# Fitting a minibinder to peptide deformylase

This site poses a problem of mixed chemistry. Exposed backbone needs hydrogen-bond partners, nonpolar side chains need cover, and charged groups lie close to both. The target is a gammaproteobacterial peptide deformylase, an enzyme that removes the formyl group from newly made proteins. The binder has 87 residues, forming three helices and a short tail.

Target sequence: MKKYIFIALTLLLNTTSPATIMQNKNILPLVTIDQPNHSVLRNTAKPITFPLNAEAIKTIAELKATFASLKSPYGKPAGLAAPQIGIPLRMFIVQIPPEAKQKRHEVYDTLPPTVFINPTYHPLLQQGKYSDIEGCYSVPNKTGEVSRYFAIDFTAYTESGKKIHRIAKGFLARLLQHETDHLNGIVFSDYLSKPTA

Starting binder: MSEELEKEFDDFFKDSERVINKMLKNKLISKEEKEILREYRDELYEFKKYVDKNKDNPEEEEKMIKLREAFGKALWNLVEEFLGAIF

Folding the sequences together gives this model.
Amino acid sequence: MKKYIFIALTLLLNTTSPATIMQNKNILPLVTIDQPNHSVLRNTAKPITFPLNAEAIKTIAELKATFASLKSPYGKPAGLAAPQIGIPLRMFIVQIPPEAKQKRHEVYDTLPPTVFINPTYHPLLQQGKYSDIEGCYSVPNKTGEVSRYFAIDFTAYTESGKKIHRIAKGFLARLLQHETDHLNGIVFSDYLSKPTA
Amino acid sequence: MSEELEKEFDDFFKDSERVINKMLKNKLISKEEKEILREYRDELYEFKKYVDKNKDNPEEEEKMIKLREAFGKALWNLVEEFLGAIF
Repeated sequence: MKKYIFIALTLLLNTTSPATIMQNKNILPLVTIDQPNHSVLRNTAKPITFPLNAEAIKTIAELKATFASLKSPYGKPAGLAAPQIGIPLRMFIVQIPPEAKQKRHEVYDTLPPTVFINPTYHPLLQQGKYSDIEGCYSVPNKTGEVSRYFAIDFTAYTESGKKIHRIAKGFLARLLQHETDHLNGIVFSDYLSKPTA
Repeated sequence: MSEELEKEFDDFFKDSERVINKMLKNKLISKEEKEILREYRDELYEFKKYVDKNKDNPEEEEKMIKLREAFGKALWNLVEEFLGAIF
């Protein structure tokens, strides 16, 4: 016990600090649910209109820079939504690198870092739900098993305003559902064990 | 400890055990990686015993909360490394 507790405390104290993130002007600090005034994570994010205004263009740059900064010796980030960097706009960035197929059974798709704007989805109910493990940059120190739809009909816009429509399944579907939830004020831990009221 | 805090610890142990056991069943996780997970699980069970023994000891409450955070972070890092499942 003491050996692993000491290692765990050292890891907690030696993680990349917010100060390192703040050195790049486009890298923003993450918002977490345990912070005072975490309301941006709990509100509904605003739709984005095209052509993109200066706020949306700046947000895309900040989201990309912050997302890239989350790379660690432990792996690459899979997703980040604009509310997680304090910006209440309906966009997120995701990636699924080719090596993900070696780590997870339900990876059918790879995806370079990609920004999706005004995403929507509806589930393909015939394909059911499955449970798998999630963690989140805005819910520190927590992981859990979450049931999500196996397949979704996903619609979004690119940075250039081009409409995308695709069927997503498995890991991609889970990721897109997780990131879309952030835009609606929902975090993955909302699906874990909660007191009955 | 309060009933609310006691439930938070119970949920933490339940959720953490569920994650670890699912990872141990994953055929894509190597034998060496599974040994790390089993060591974590053993330490998690010892932590649970410590919490159960000290749940009515207010002097230990802050330490128990800090240890919960540390165990949570360690598991969070293992999930990131072995599964890439931090979103």

All structures and effects described here come from computational prediction, and real binding may differ. Each step mutates the current lead, initially the starting binder, and is judged against it.

## Helices 1 and 3

Step 1 is p.Glu81Gly, which removes a helix 3 side chain that rests against the target's Tyr74. The binder is predicted to match the current lead in affinity, so the mutation is set aside. Gly81 gives up Tyr74 but forms a backbone hydrogen bond to target Lys103, and the two changes may cancel.

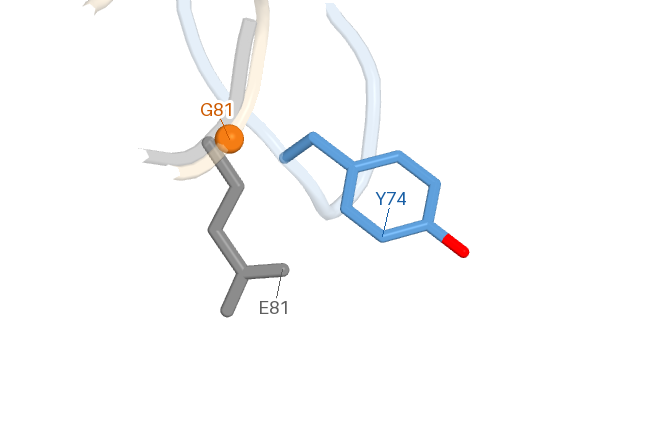
Close-up of p.Glu81Gly by target Tyr74, with the old side chain gray, the new one orange and target residues blue. Dashes in these pictures mark polar contacts in a single prediction; the text counts only contacts that most of the models share.

Step 2, p.Lys14Glu, reverses a charge on helix 1, where the lysine only grazes target Ser193. The modelled binder holds on about as tightly as the current lead, which stays in place. Glu14 finds no lasting partner, suggesting that this position is too peripheral for its charge to matter.

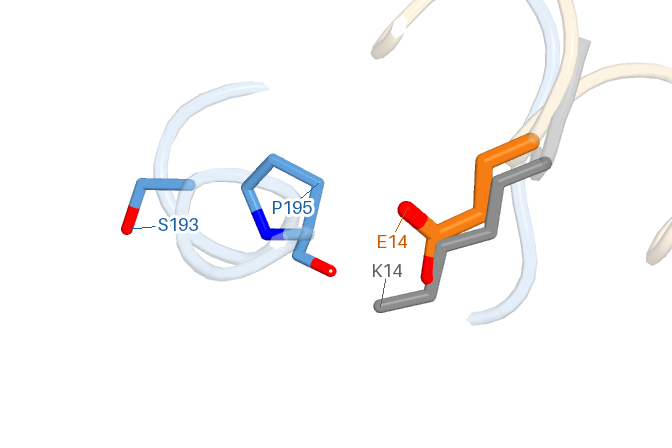
The p.Lys14Glu site with target Ser193 and Pro195.

Step 3 is p.Lys22Ile. This helix 1 lysine hydrogen-bonds to the target's Ser131 backbone, lies along Asp132, Ile133 and Glu145, and forms a salt bridge with Glu145. On this prediction, the mutation would make binding no different, and it is not kept. Ile22 retains only the packing on Ile133 and Glu145. A new salt bridge from binder Asp15 to target Lys142 may help offset the lost polar bonds.

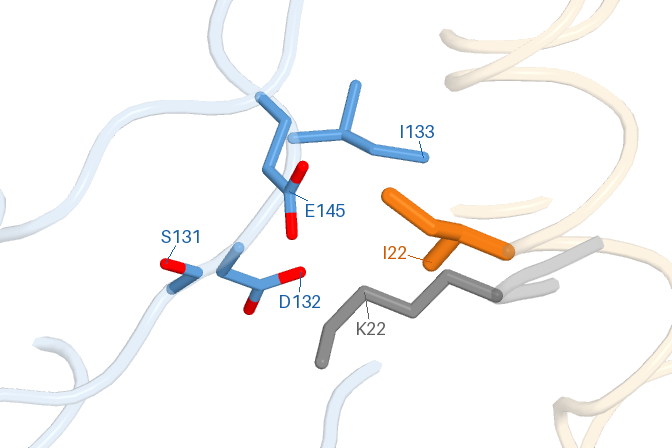
The p.Lys22Ile site with target Ser131, Asp132, Ile133 and Glu145.

Step 4, p.Leu67Tyr, enlarges a helix 3 residue that brushes target Ile5. Computed affinity stays level with the current lead, so leucine remains. Tyr67 settles against target Tyr4, which also gains backbone hydrogen bonds with binder Glu46 and Phe47, while binder Asp11 leaves target Ser193. The added contacts bring no evident benefit.

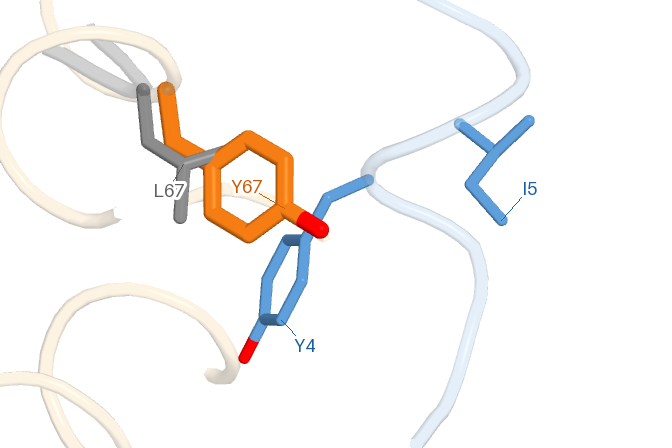
The p.Leu67Tyr site with target Tyr4 and Ile5.

Step 5, p.Lys22Arg, returns to the lysine that bonds with target Ser131 and Glu145. The binder is expected to grip about as firmly as the current lead, and Lys22 stays. Arginine preserves both bonds and adds a salt bridge to target Asp132. Since isoleucine does equally well, these charge pairs probably contribute little, as is common where water competes for them.

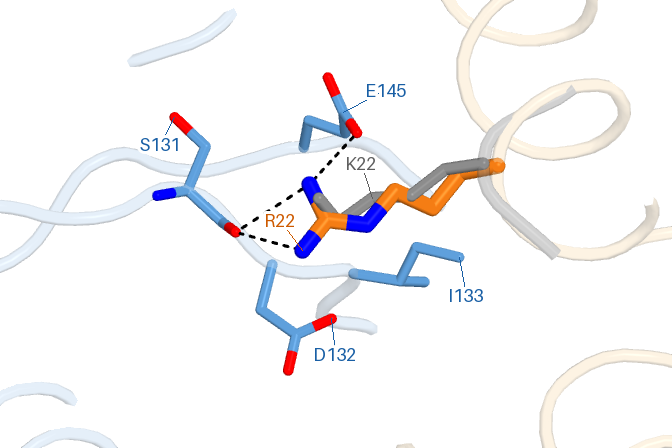
The p.Lys22Arg site with target Ser131, Asp132, Ile133 and Glu145.

Step 6, p.Glu81Leu, replaces the glutamate lying against target Tyr74. On this prediction, binding becomes stronger, and the variant takes over as the current lead. Leu81 keeps the Tyr74 contact and adds a backbone hydrogen bond to target Lys103, while binder Leu67 and Phe71 now meet target Tyr4. Glycine makes the Lys103 bond without any gain, so the likelier advantage is covering the aromatic ring with a nonpolar side chain.

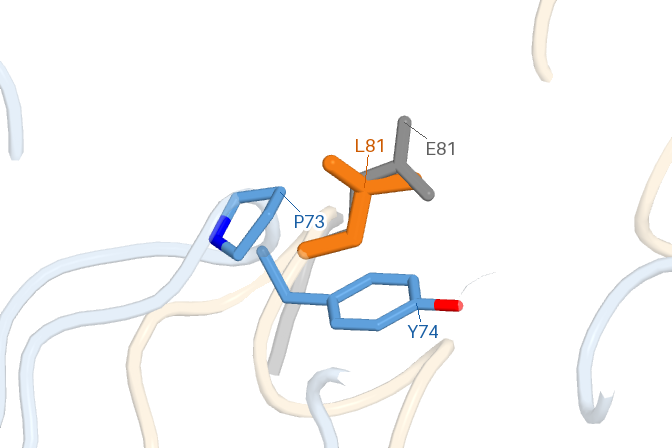
The p.Glu81Leu site with target Pro73 and Tyr74.

## The target's N-terminal segment and the interface rim

Step 7, p.Tyr50Phe, takes the hydroxyl off a helix 2 residue in glancing contact with target Tyr4. The binder shows predicted parity with the current lead, and the mutation is dropped. Phe50 is just as marginal a contact, so the hydroxyl seems to do little for the interface.

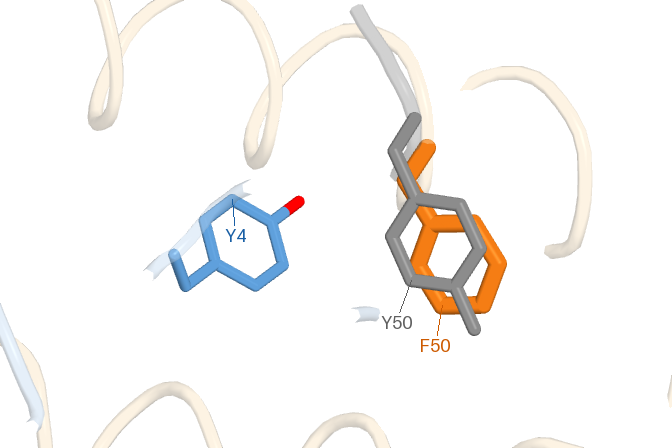
The p.Tyr50Phe site with target Tyr4.

Step 8, p.Leu67Gln, makes a polar residue of the leucine now resting on target Tyr4. The modelled hold is about as tight as that of the current lead, which keeps its leucine. Gln67 also leans on Tyr4. With aromatic and polar replacements both tolerated, this position appears undemanding.

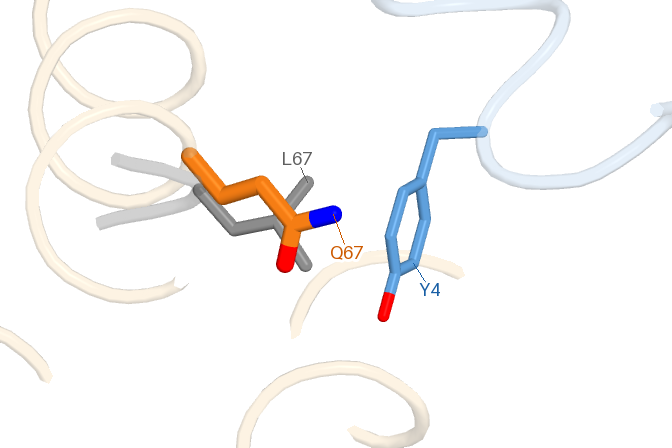
The p.Leu67Gln site with target Tyr4.

Step 9, p.Asn77Asp, puts a charge on a helix 3 residue that touches target Tyr74. It is predicted to make no real difference to binding and is left behind. Asp77 stays on Tyr74 and hydrogen-bonds to target Asn14, perhaps only repaying the cost of drawing a carboxylate away from water.

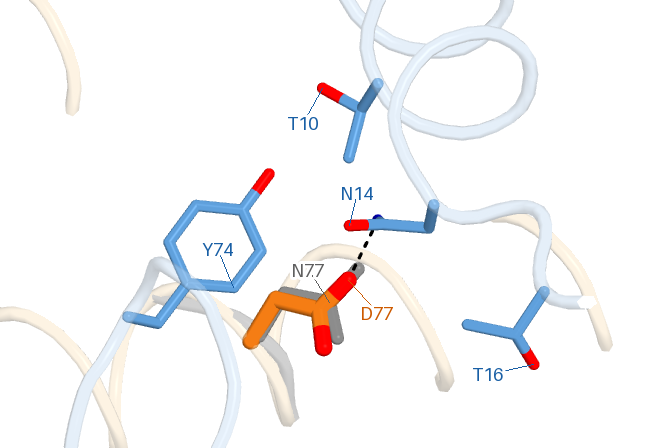
The p.Asn77Asp site with target Thr10, Asn14, Thr16 and Tyr74.

Step 10, p.Lys27Glu, changes a residue in the loop after helix 1 that skims target His105. Expected affinity is on a par with the current lead, so Lys27 remains. Glu27 packs against His105 and hydrogen-bonds to it, but a bond between flexible loops may be worth little.

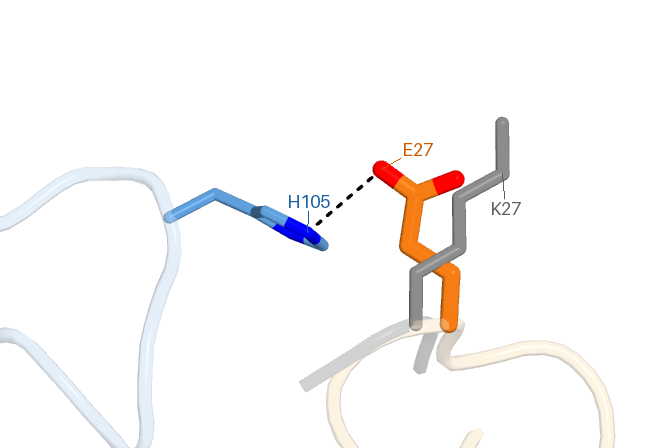
The p.Lys27Glu site with target His105.

Step 11, p.Glu39Gln, neutralizes a helix 2 residue lying against target Phe6. The binder is computed to hold on about as well as the current lead, and the mutation is not adopted. Gln39 makes the same contact, which probably depends on the methylene groups that both side chains share.

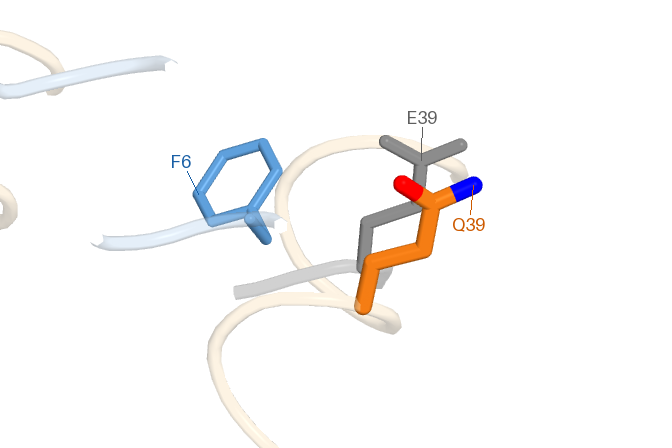
The p.Glu39Gln site with target Phe6.

## The binder's tail and the adjoining helix

Step 12 is p.Phe87Trp. The terminal phenylalanine occupies a pocket lined by the target's Ala78, Glu134, Phe171, Arg174, Leu175 and His178, with backbone hydrogen bonds to Gly135 and Tyr137. On this prediction, binding would be much the same, so Phe87 stays. Trp87 also reaches target Gly79 and Arg104, hydrogen-bonds to His178, and trades the Gly135 backbone bond for one to Cys136. The pocket apparently accepts extra bulk without rewarding it.

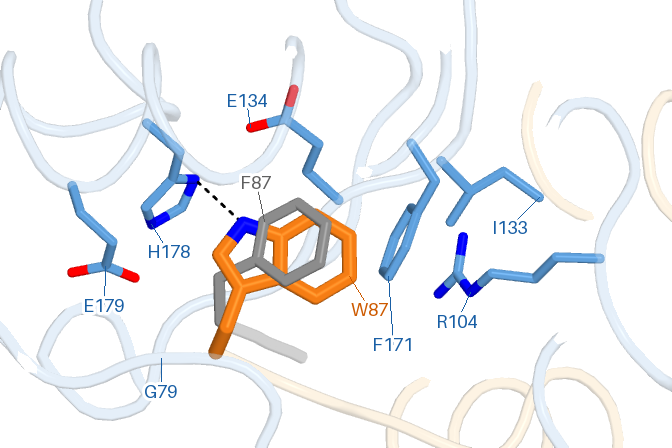
The p.Phe87Trp site with target Gly79, Arg104, Ile133, Glu134, Phe171, His178 and Glu179.

Step 13, p.Ile86Val, shortens a tail residue that covers target Gly135, Cys136 and Tyr137 and bonds backbone to backbone with Ala78. Predicted affinity is comparable to that of the current lead, which is retained. Val86 keeps the packing but loses the Ala78 bond, and binder Glu80 and Leu81 leave target Tyr74. A new salt bridge from binder Glu33 to target Lys103 may compensate.

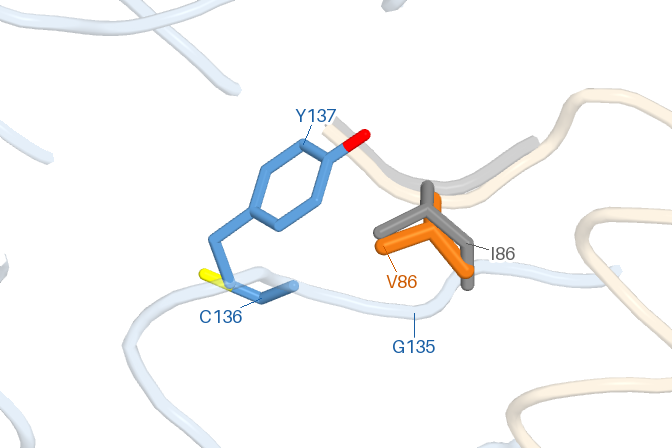
The p.Ile86Val site with target Gly135, Cys136 and Tyr137.

Step 14, p.Leu78Pro, alters a helix 3 residue with no persistent target contact. The binder is predicted to hold on far more loosely than the current lead, and the mutation is rejected. Pro78 has no steady partner either, but binder Trp76 picks up contacts around target Pro140 and Lys142, and binder Ile86 loses its bond to target Ala78. Proline cannot donate a helical hydrogen bond, so it probably distorts the helix that positions the tail.

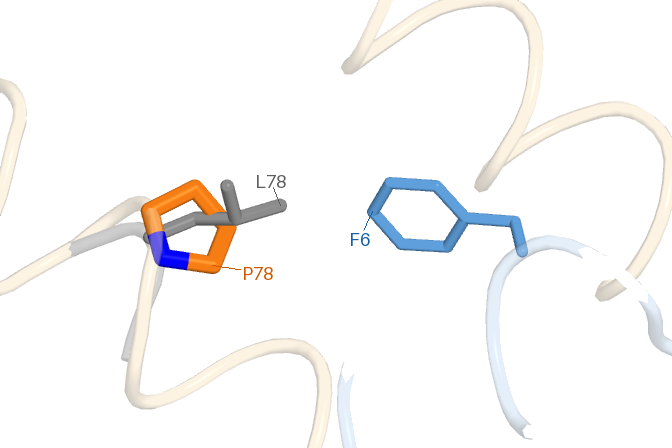
The p.Leu78Pro site with target Phe6.

Step 15, p.Phe87Leu, replaces the ring in the pocket around target Phe171 and His178. On this prediction, the mutation would strengthen binding, and it is carried into the current lead. Leu87 keeps target Glu134, Phe171, Arg174, His178 and the Gly135 backbone bond, but gives up Ala78, Leu175 and the Tyr137 bond. Meanwhile, binder Gly84 and Ala85 gain backbone hydrogen bonds to target Lys76 and Arg104, respectively. A smaller side chain may let the whole tail seat more comfortably.

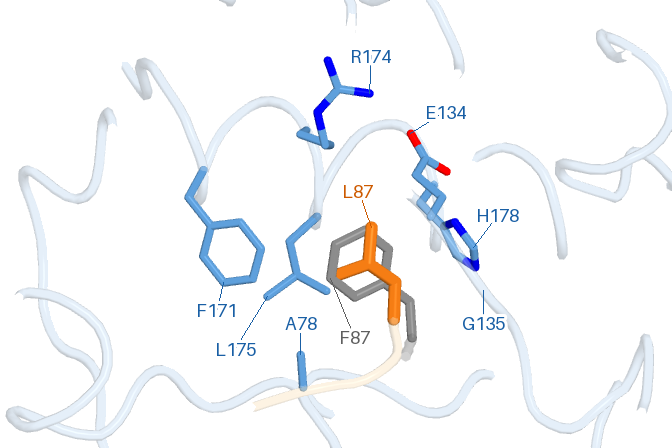
The p.Phe87Leu site with target Ala78, Glu134, Gly135, Phe171, Arg174, Leu175 and His178.

## The interface as a whole

The best design overall carries p.Glu81Leu + p.Phe87Leu. It is predicted to bind better than the starting binder, and its interface is modelled with confidence.

Final binder: MSEELEKEFDDFFKDSERVINKMLKNKLISKEEKEILREYRDELYEFKKYVDKNKDNPEEEEKMIKLREAFGKALWNLVELFLGAIL

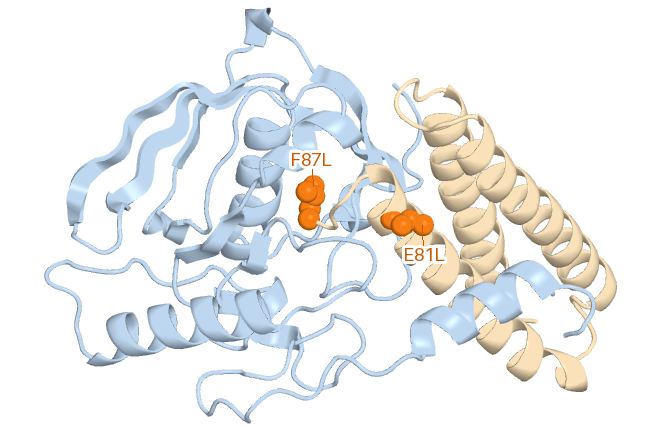
The whole final complex, with the target pale blue, the binder pale orange and the side chains that differ from the start as orange spheres.

The predictions favor a binder anchored by helix 3 and its tail. They prefer leucine at binder position 81, against target Tyr74, and a medium-sized aliphatic residue, again leucine, at position 87, beside target Phe171 and His178. Isoleucine or valine suits position 86, with the tail's backbone free to hydrogen-bond to the target.

Binder Val19, Met23, Val79 and Leu83 cover target Ile133, and binder Trp76 meets target Tyr137, Asn141 and Thr143. These mostly nonpolar contacts appear to support the interface, although no step tests them. Binder positions 14, 22, 27, 39, 50, 67 and 77 tolerate the replacements tried, with no predicted reward for extra polar bonds. Above all, the predictions argue for keeping helix 3 intact and avoiding proline at position 78, even though that residue makes no steady contact with the target.